Designing a minibinder against the archaeal endonuclease NucS

The binder covered a patch of NucS made of an exposed β-strand, the strands beside it and the loops around them. This surface offered backbone groups for hydrogen bonding, along with a mixture of hydrophobic, polar and charged side chains.

Target sequence: MHTVIHPSPSDALQFIKQHHSSKPEKTMLLIIGECMVDYHGRAKSLLDWGERLLLIKQDGTVLVHQPIMREPVNWQPTGSITEFTIKDNQLFLNCRNRKPPEKMKVAFRQLMLVAATTLIDHANLIIAGMEVDVVNQIVDNPTMIEEGLRIVKREKPVKTGAIDLYGFDKEHIPVVIEVKRSLATISSVHQLRMYVNDIKKDRTEPKVRGILCAPKVPDMVKKLLEEQRLEWREVKRNVVIPDNRQRKLTEF

Starting sequence of the 86-residue binder: GVIMVLEATEDDEDDRGLEQFVGQFIVQLRIVDPEEREEVKKFFKDLIKQGKDIAIRIFDDGFIIRIGEDKIVQAKSFKELLEKLR

Predicted structure:
Amino acid sequence: MHTVIHPSPSDALQFIKQHHSSKPEKTMLLIIGECMVDYHGRAKSLLDWGERLLLIKQDGTVLVHQPIMREPVNWQPTGSITEFTIKDNQLFLNCRNRKPPEKMKVAFRQLMLVAATTLIDHANLIIAGMEVDVVNQIVDNPTMIEEGLRIVKREKPVKTGAIDLYGFDKEHIPVVIEVKRSLATISSVHQLRMYVNDIKKDRTEPKVRGILCAPKVPDMVKKLLEEQRLEWREVKRNVVIPDNRQRKLTEF
Amino acid sequence: GVIMVLEATEDDEDDRGLEQFVGQFIVQLRIVDPEEREEVKKFFKDLIKQGKDIAIRIFDDGFIIRIGEDKIVQAKSFKELLEKLR
Repeated sequence: MHTVIHPSPSDALQFIKQHHSSKPEKTMLLIIGECMVDYHGRAKSLLDWGERLLLIKQDGTVLVHQPIMREPVNWQPTGSITEFTIKDNQLFLNCRNRKPPEKMKVAFRQLMLVAATTLIDHANLIIAGMEVDVVNQIVDNPTMIEEGLRIVKREKPVKTGAIDLYGFDKEHIPVVIEVKRSLATISSVHQLRMYVNDIKKDRTEPKVRGILCAPKVPDMVKKLLEEQRLEWREVKRNVVIPDNRQRKLTEF
Repeated sequence: GVIMVLEATEDDEDDRGLEQFVGQFIVQLRIVDPEEREEVKKFFKDLIKQGKDIAIRIFDDGFIIRIGEDKIVQAKSFKELLEKLR
């Protein structure tokens, strides 16, 4: 981690060239100081002078934060082109994007801190109650859906996507299963209908069952399923909440 | 202070300009309520769809907004703006 405190504009530019501009995808850049922001795209804005935190992330995202609120007041997405210059003894950041065409120009004065560092984060996010977890429960115990059900394929490819679970009932009728980890919606029903139709096209078998599995199926969704001759099961999900004090956070 | 301009367009598919404009308005007016934030987004998106350009000047104690060519409103909050537009 490298820092300069209260740098002149030229000292700041030299620091940025040395520690960030040579390897921008490998360094975060932080600037604290007084700035103004001139944004030109489909919208235009001029944010007057104020003390702010500017961040350039390792993916090229640019954020301008005021001292309050969670969100940046101005930003540029990943893939934006950035360049630092000096004009009239002031440091400038010029950002541009081609699609859509946008420019963001930041003028700095009264620089308090410029810092460059490399952050390494290889951690995977673990979310309890993911659809994959519910799918694993059904595969491990298909009788929780109905007696005699056998699951033969996960993520079965079809024309319109991938069926979560595919199998056969005790009478050997094909069964398409759509699994939601949360509230079932009208959109869930349409997706299930499309998958059932795709299986009907691929087979000479006239009967294909569709079952929507979710922790909660609203009455309106139940009615739509019945109208389309589809079935539903409310499946209680096993929620595994990561214990941050036992595994991840206590290990720092 | 802040000066903000959003030009009307018929292209509403992906609009980074609208996102920048709405986000800046939300932050400057310190709007934290998720439902109010969605109302703000819908309000400006609907005006753009009507072909109305928008210009806003924000002060410490409120804002002045011009909607289209001739409607100018001064308000202290988004709720006050909506009341004055009824």

All structures and effects on binding described here came from a structure prediction model, and none from experiment. Each trial made replacements in the binder and was compared with the parent sequence, the best design up to that point.

In the starting model, the binder's N-terminal residues ran alongside the target's strand, with Gly1, Ile3 and Val5 making backbone hydrogen bonds to Asp48, Leu46 and Lys44, respectively. The binder's second helix lay across the neighboring surface.

Trial 1. Replacing lysine 79 with glutamine was predicted to be neutral. Neither side chain made a lasting contact with the target from this site in the fourth helix, so the charge appeared to matter little. The parent sequence was kept.

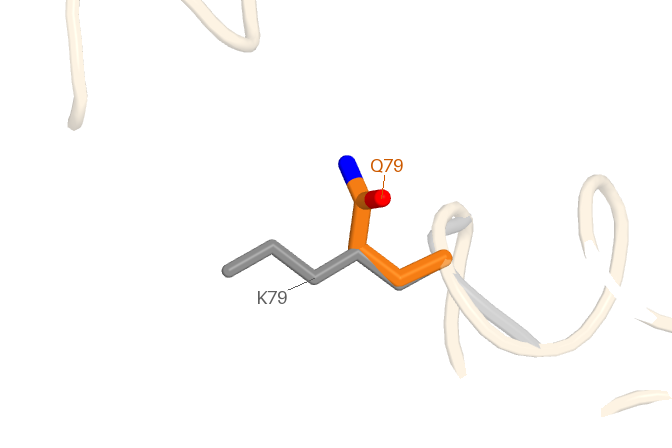
Lysine 79 to glutamine, with no target residue near enough to draw; close-ups show old side chains in gray, new ones in orange and target residues in blue. Only one of the repeated predictions is pictured each time, with dashes for its possible hydrogen bonds; a bond that most other predictions lack is treated as absent in the text.

Trial 2. Glutamine 20 to tryptophan, with isoleucine 31 to methionine, was strongly disfavored by the calculation. The binder could no longer be placed reliably. Gln20, in the second helix, had rested against the target's Tyr39 and Trp75 and hydrogen-bonded to the Trp75 backbone, whereas Ile31 only grazed Met69. Exchanging a well-fitted amide for a bulky ring was the likelier cause, though it was not tested alone.

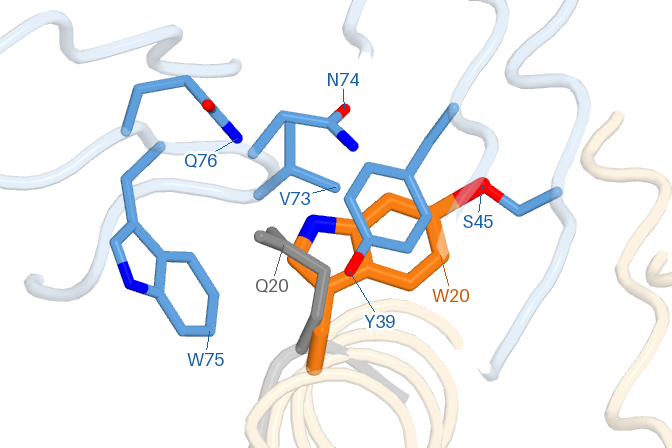
Glutamine 20 to tryptophan, with the target's Tyr39, Asn74 and Trp75.

Trial 3. Valine 32 to glutamate left predicted affinity essentially unchanged and was not retained. Both residues leaned on the target's Met69 from a binder loop, suggesting that the aliphatic part of glutamate could stand in for valine.

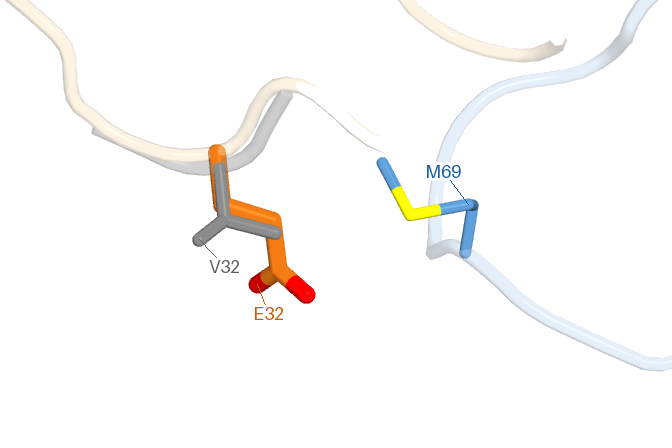
Valine 32 to glutamate, beside the target's Met69.

Trial 4. With arginine 16 changed to proline, predicted affinity rose. Arginine had made a salt bridge to the target's Glu102, hydrogen-bonded to the Trp75 backbone and touched Pro77 and Pro100. Proline kept only the Pro100 contact, but the binder's Gln20 and Gln24 each gained a hydrogen bond to the target's Asn74. Proline suits the first turn of a helix, and here it may have helped the second helix settle. This became the parent sequence.

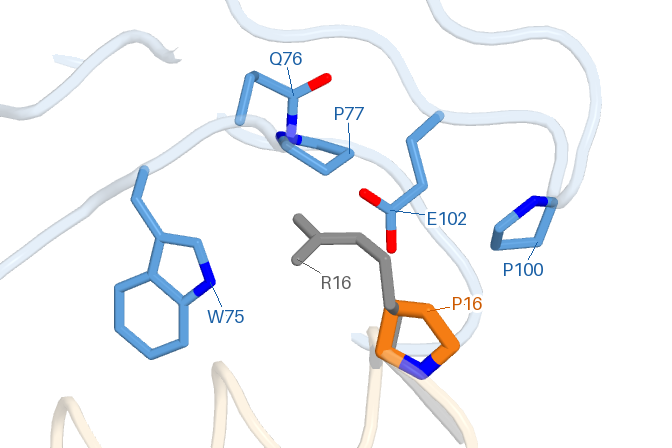
Arginine 16 to proline, with the target's Trp75, Pro77, Pro100 and Glu102.

Trial 5. Proline 16 to arginine, glutamate 19 to aspartate and glutamine 28 to proline together made the binder far less likely to bind, by the model. No dependable complex emerged. In the parent sequence, Pro16 met the target's Pro100, Glu19 brushed Trp75 and Gln28 hydrogen-bonded to Gln66. A proline late in the second helix could have distorted it, but the three effects were inseparable.

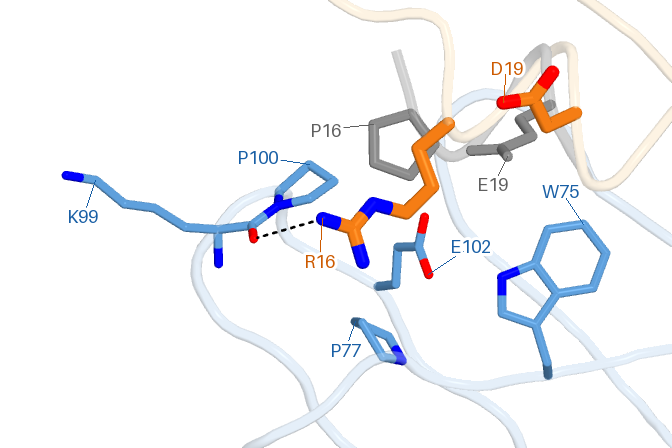
Proline 16 to arginine and glutamate 19 to aspartate, near the target's Trp75, Pro100 and Glu102.

Trial 6. The combination of aspartate 11 to lysine, proline 16 to leucine and arginine 30 to methionine was inferior by the score. Position 11 stayed clear of the target, and leucine still reached its Pro100. Met30 retained the target's Ile68 but lost Met69, and the binder's Val2 parted from Leu47. These lost contacts, or the missing rigidity of proline, may have been responsible.

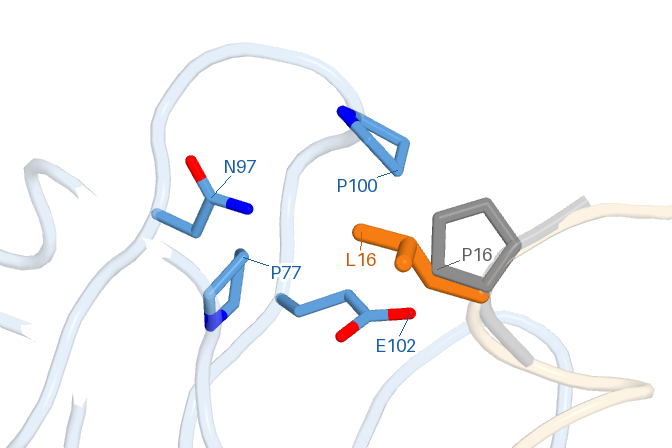
Proline 16 to leucine, near the target's Pro77, Pro100 and Glu102.

Trial 7. Changing glutamate 7 to histidine and glycine 17 to alanine was predicted to be deleterious. His7, in the first helix, gained backbone hydrogen bonds with the target's Arg42, and Ala17 pressed against Arg42 and Ala43, which glycine had only skimmed. Meanwhile, the binder's Asp15 lost its packing against Arg42, and Phe21 came away from Ala43. The new contacts seemed to displace existing ones.

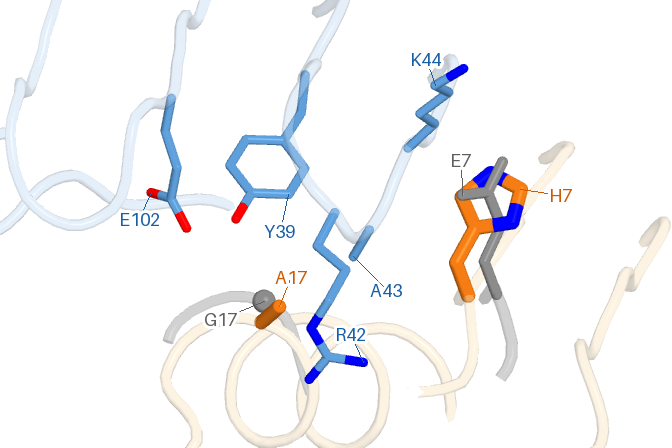
Glycine 17 to alanine and glutamate 7 to histidine, around the target's Arg42, Ala43 and Lys44.

Trial 8. Threonine 9 to valine, glycine 17 to valine and glutamate 19 to lysine sent predicted affinity sharply down. The model found no convincing arrangement of the two proteins. Valine could not reproduce the side-chain hydrogen bonding available to Thr9, which had bonded to the target's Arg42. A branched residue at 17 may also have crowded that loop, and the charge reversal near Trp75 added another unknown.

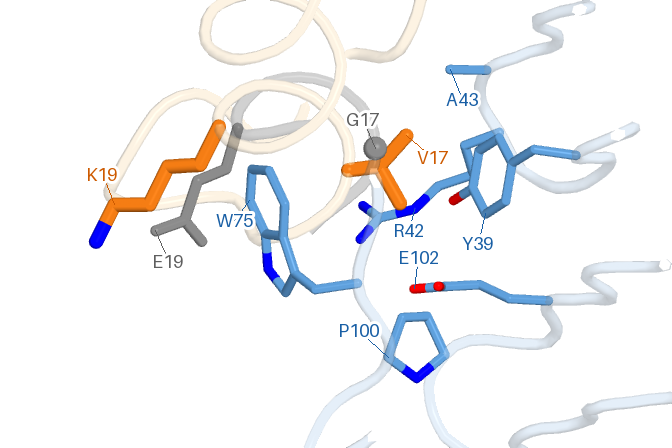
Glycine 17 to valine and glutamate 19 to lysine, with the target's Tyr39, Arg42, Ala43 and Trp75.

Trial 9. Glutamate 19 to aspartate, made alone, was disfavored by the calculation. Both acids made only glancing contact with the target's Trp75, so the contacts did not explain the result. Aspartate's weaker preference for helices was one possible reason.

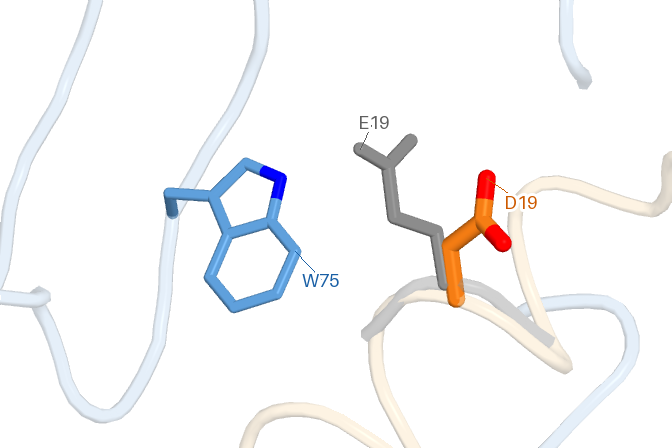
Glutamate 19 to aspartate, beside the target's Trp75.

Trial 10. Glycine 17 to phenylalanine, paired with phenylalanine 21 to leucine, proved far inferior by the score. The binder's position became uncertain. The pair put a ring where glycine had lain close to the target's Arg42 loop and removed the ring that rested on Ala43. Either could have spoiled the fit of the second helix.

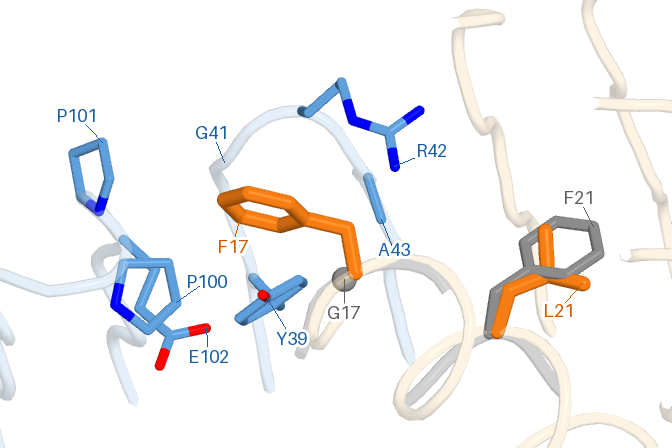
Glycine 17 to phenylalanine and phenylalanine 21 to leucine, near the target's Tyr39, Arg42, Ala43 and Pro100.

Trial 11. Glutamine 24 to threonine, phenylalanine 59 to lysine and glycine 62 to tyrosine were together favored by the calculation. Gln24 had hydrogen-bonded to the target's Ser45 and Asn74, while the shorter threonine bonded to the backbone of Val73. Positions 59 and 62, in the binder's two strands, made no persistent target contact but could have influenced the fold, so threonine could not take sole credit. All three entered the parent sequence.

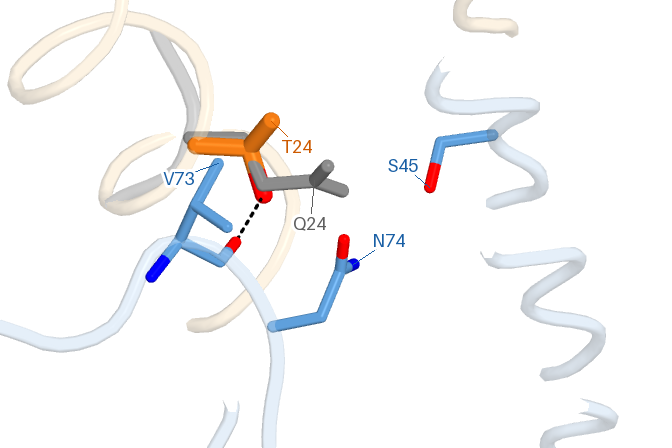
Glutamine 24 to threonine, with the target's Ser45, Val73 and Asn74.

Trial 12. Predicted affinity fell with valine 2 to methionine, glycine 17 to tyrosine and phenylalanine 21 to isoleucine. Met2 and Ile21 preserved the contacts with the target's Leu47 and Ala43. Tyr17 spread across Gly41, Arg42, Ala43 and Pro100 and hydrogen-bonded to the Pro101 backbone, so a large residue could be accommodated. However, the binder's Asp15 lost its packing on Arg42 and Gln20 its bond to Asn74, which may have outweighed the gains.

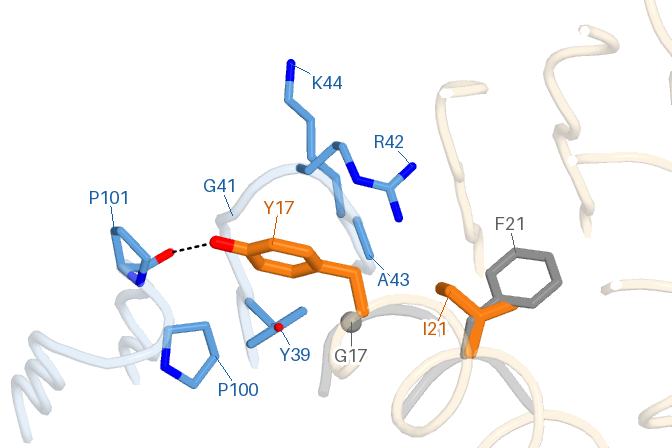
Glycine 17 to tyrosine and phenylalanine 21 to isoleucine, with the target's Gly41, Arg42, Ala43, Pro100 and Pro101.

Trial 13. Threonine 9 to asparagine, proline 16 to arginine and glutamine 28 to asparagine were predicted to be strongly deleterious as a set. Arg16 recovered its bonds to the target's Glu102 and Trp75, and the binder's Glu7 gained a salt bridge to Lys44. Against that, Asn9 largely withdrew from Arg42, Asn28 kept Gln66 but lost Val73, and the binder's Met4 left Ser45. The added salt bridges apparently could not compensate.

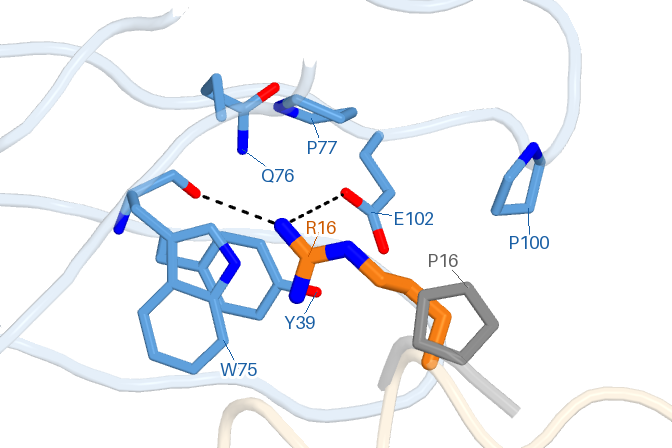
Proline 16 to arginine, with the target's Trp75, Pro100 and Glu102.

Trial 14. Methionine 4 to isoleucine made the design less likely to bind, by the model. Both side chains lay against the target's Ser45, leaving no clear explanation in the contacts. The β-branched isoleucine may have fitted this part of the first helix less well.

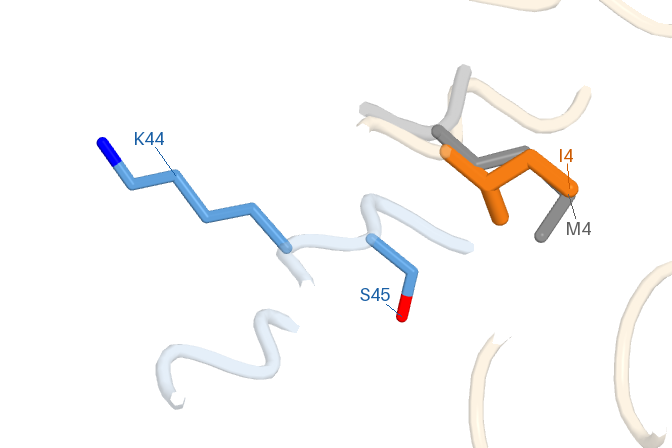
Methionine 4 to isoleucine, beside the target's Lys44 and Ser45.

Trial 15. Threonine 24 to glycine caused a large fall in predicted affinity. The hydrogen bond to the backbone of the target's Val73 disappeared, and a new salt bridge from the binder's Glu7 to Lys44 did not make up for it. This single replacement showed that position 24 mattered, probably through both polar anchoring and helix stability, which glycine tends to reduce.

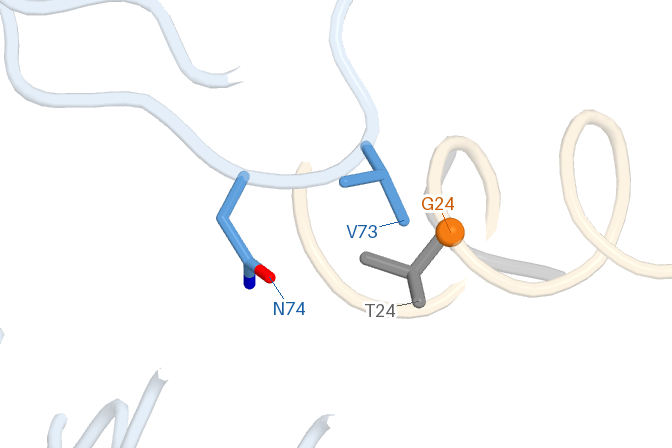
Threonine 24 to glycine, with the target's Val73 and Asn74.

Trial 16. The calculation was indifferent to changing glutamate 7 to glutamine, and the parent sequence stood. Glutamate had only brushed the target's Arg42 and Lys44, and glutamine brushed just Arg42. Despite these basic neighbors, the negative charge seemed dispensable.

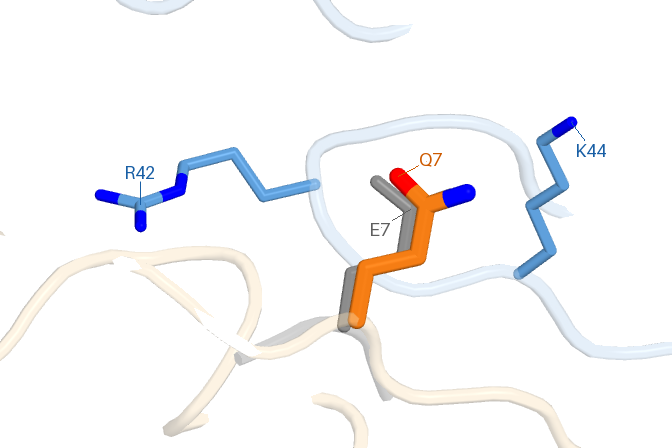
Glutamate 7 to glutamine, near the target's Arg42 and Lys44.

Trial 17. Valine 5 to glutamate, glutamate 19 to aspartate and aspartate 60 to proline gave a design that was superior by the score. Position 5 lost its backbone pairing with the target's Lys44, and the binder's Met4 left Ser45. Asp19 touched Trp75 more lightly than glutamate had, and Pro60, in a loop, stayed off the target. The binder's Ile58 now paired with the target's Leu46 and Asp48, suggesting that its first strand had taken over from the N-terminal segment. Since Asp19 had been disfavored alone, the other replacements or their combination probably drove the gain. All three were carried forward.

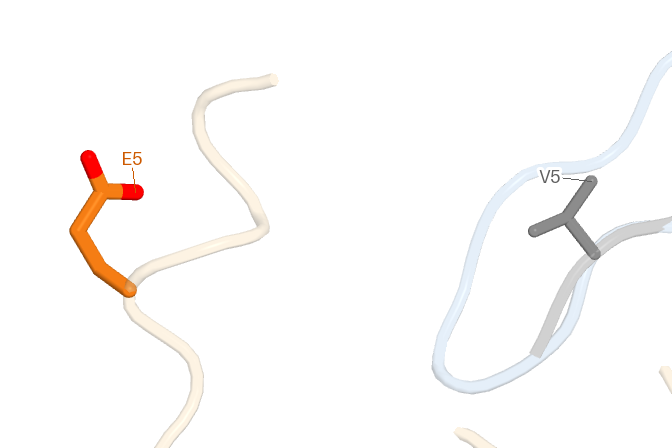
Valine 5 to glutamate, with the old binder overlaid on the new pose and no target residue near enough to draw.

Trial 18. Isoleucine 58 to leucine, with arginine 66 to lysine, was predicted to be beneficial. Leucine kept the backbone hydrogen bonds to the target's Leu46 and Asp48 and the contact with Leu47, which the binder's Gln28 now also touched. The binder's residue 66 stayed away from the target. A snugger fit around Leu47 was plausible, though neither replacement was isolated, and both were kept.

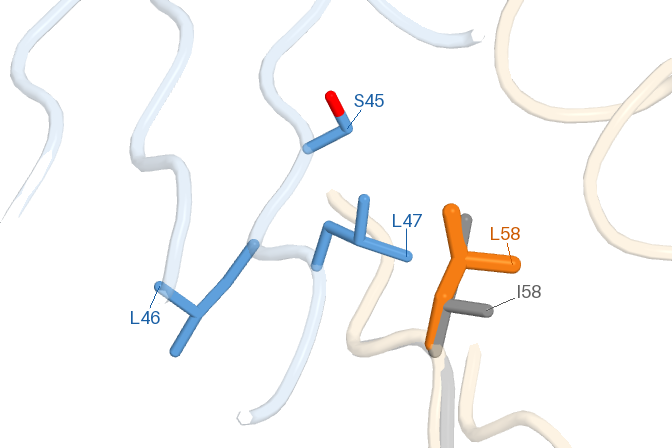
Isoleucine 58 to leucine, against the target's Ser45, Leu46 and Leu47.

The design from trial 18 was the best overall, far superior to the start by the score and with a confidently predicted interface. It carried the replacements from trials 4, 11, 17 and 18.

Final sequence: GVIMELEATEDDEDDPGLDQFVGTFIVQLRIVDPEEREEVKKFFKDLIKQGKDIAIRLKPDYFIIKIGEDKIVQAKSFKELLEKLR

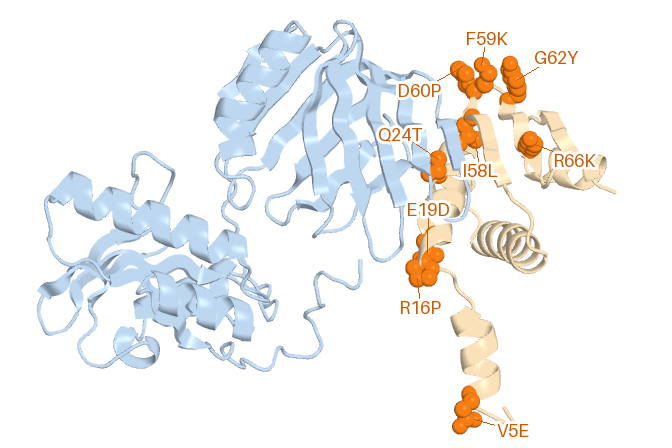
The final complex, with the target in pale blue, the binder in pale orange and side chains that differ from the start as orange spheres.

The predictions favored a binder that paired a strand with the target's Lys44 to Asp48 and laid a helix beside it. The binder's Ile54, Ile56 and Leu58 supplied the backbone hydrogen bonds, along with aliphatic side chains against the target's Ala43, Ser45 and Leu47.

Along the helix, the favored binder residues were proline at 16 against the target's Pro100, glycine at 17 close to Tyr39 and Arg42, and phenylalanine at 21 over Ala43 to Ser45. Polar side chains anchored it, with Gln20 bonding to the target's Asn74 and Trp75, Thr24 to Val73 and Asn74, and Gln28 to Gln66. The binder's Val27, Arg30 and Val32 covered the target's Met69, while Asp15 and Arg37 formed salt bridges to Arg42 and Glu71.

The calculations argued most directly against glycine at binder position 24. Any side chain tried at 17, tryptophan at 20, proline at 28 and a return to arginine at 16 also looked best avoided, although each was introduced alongside other replacements. Extra contacts or salt bridges were not favored when they came at the expense of the existing fit.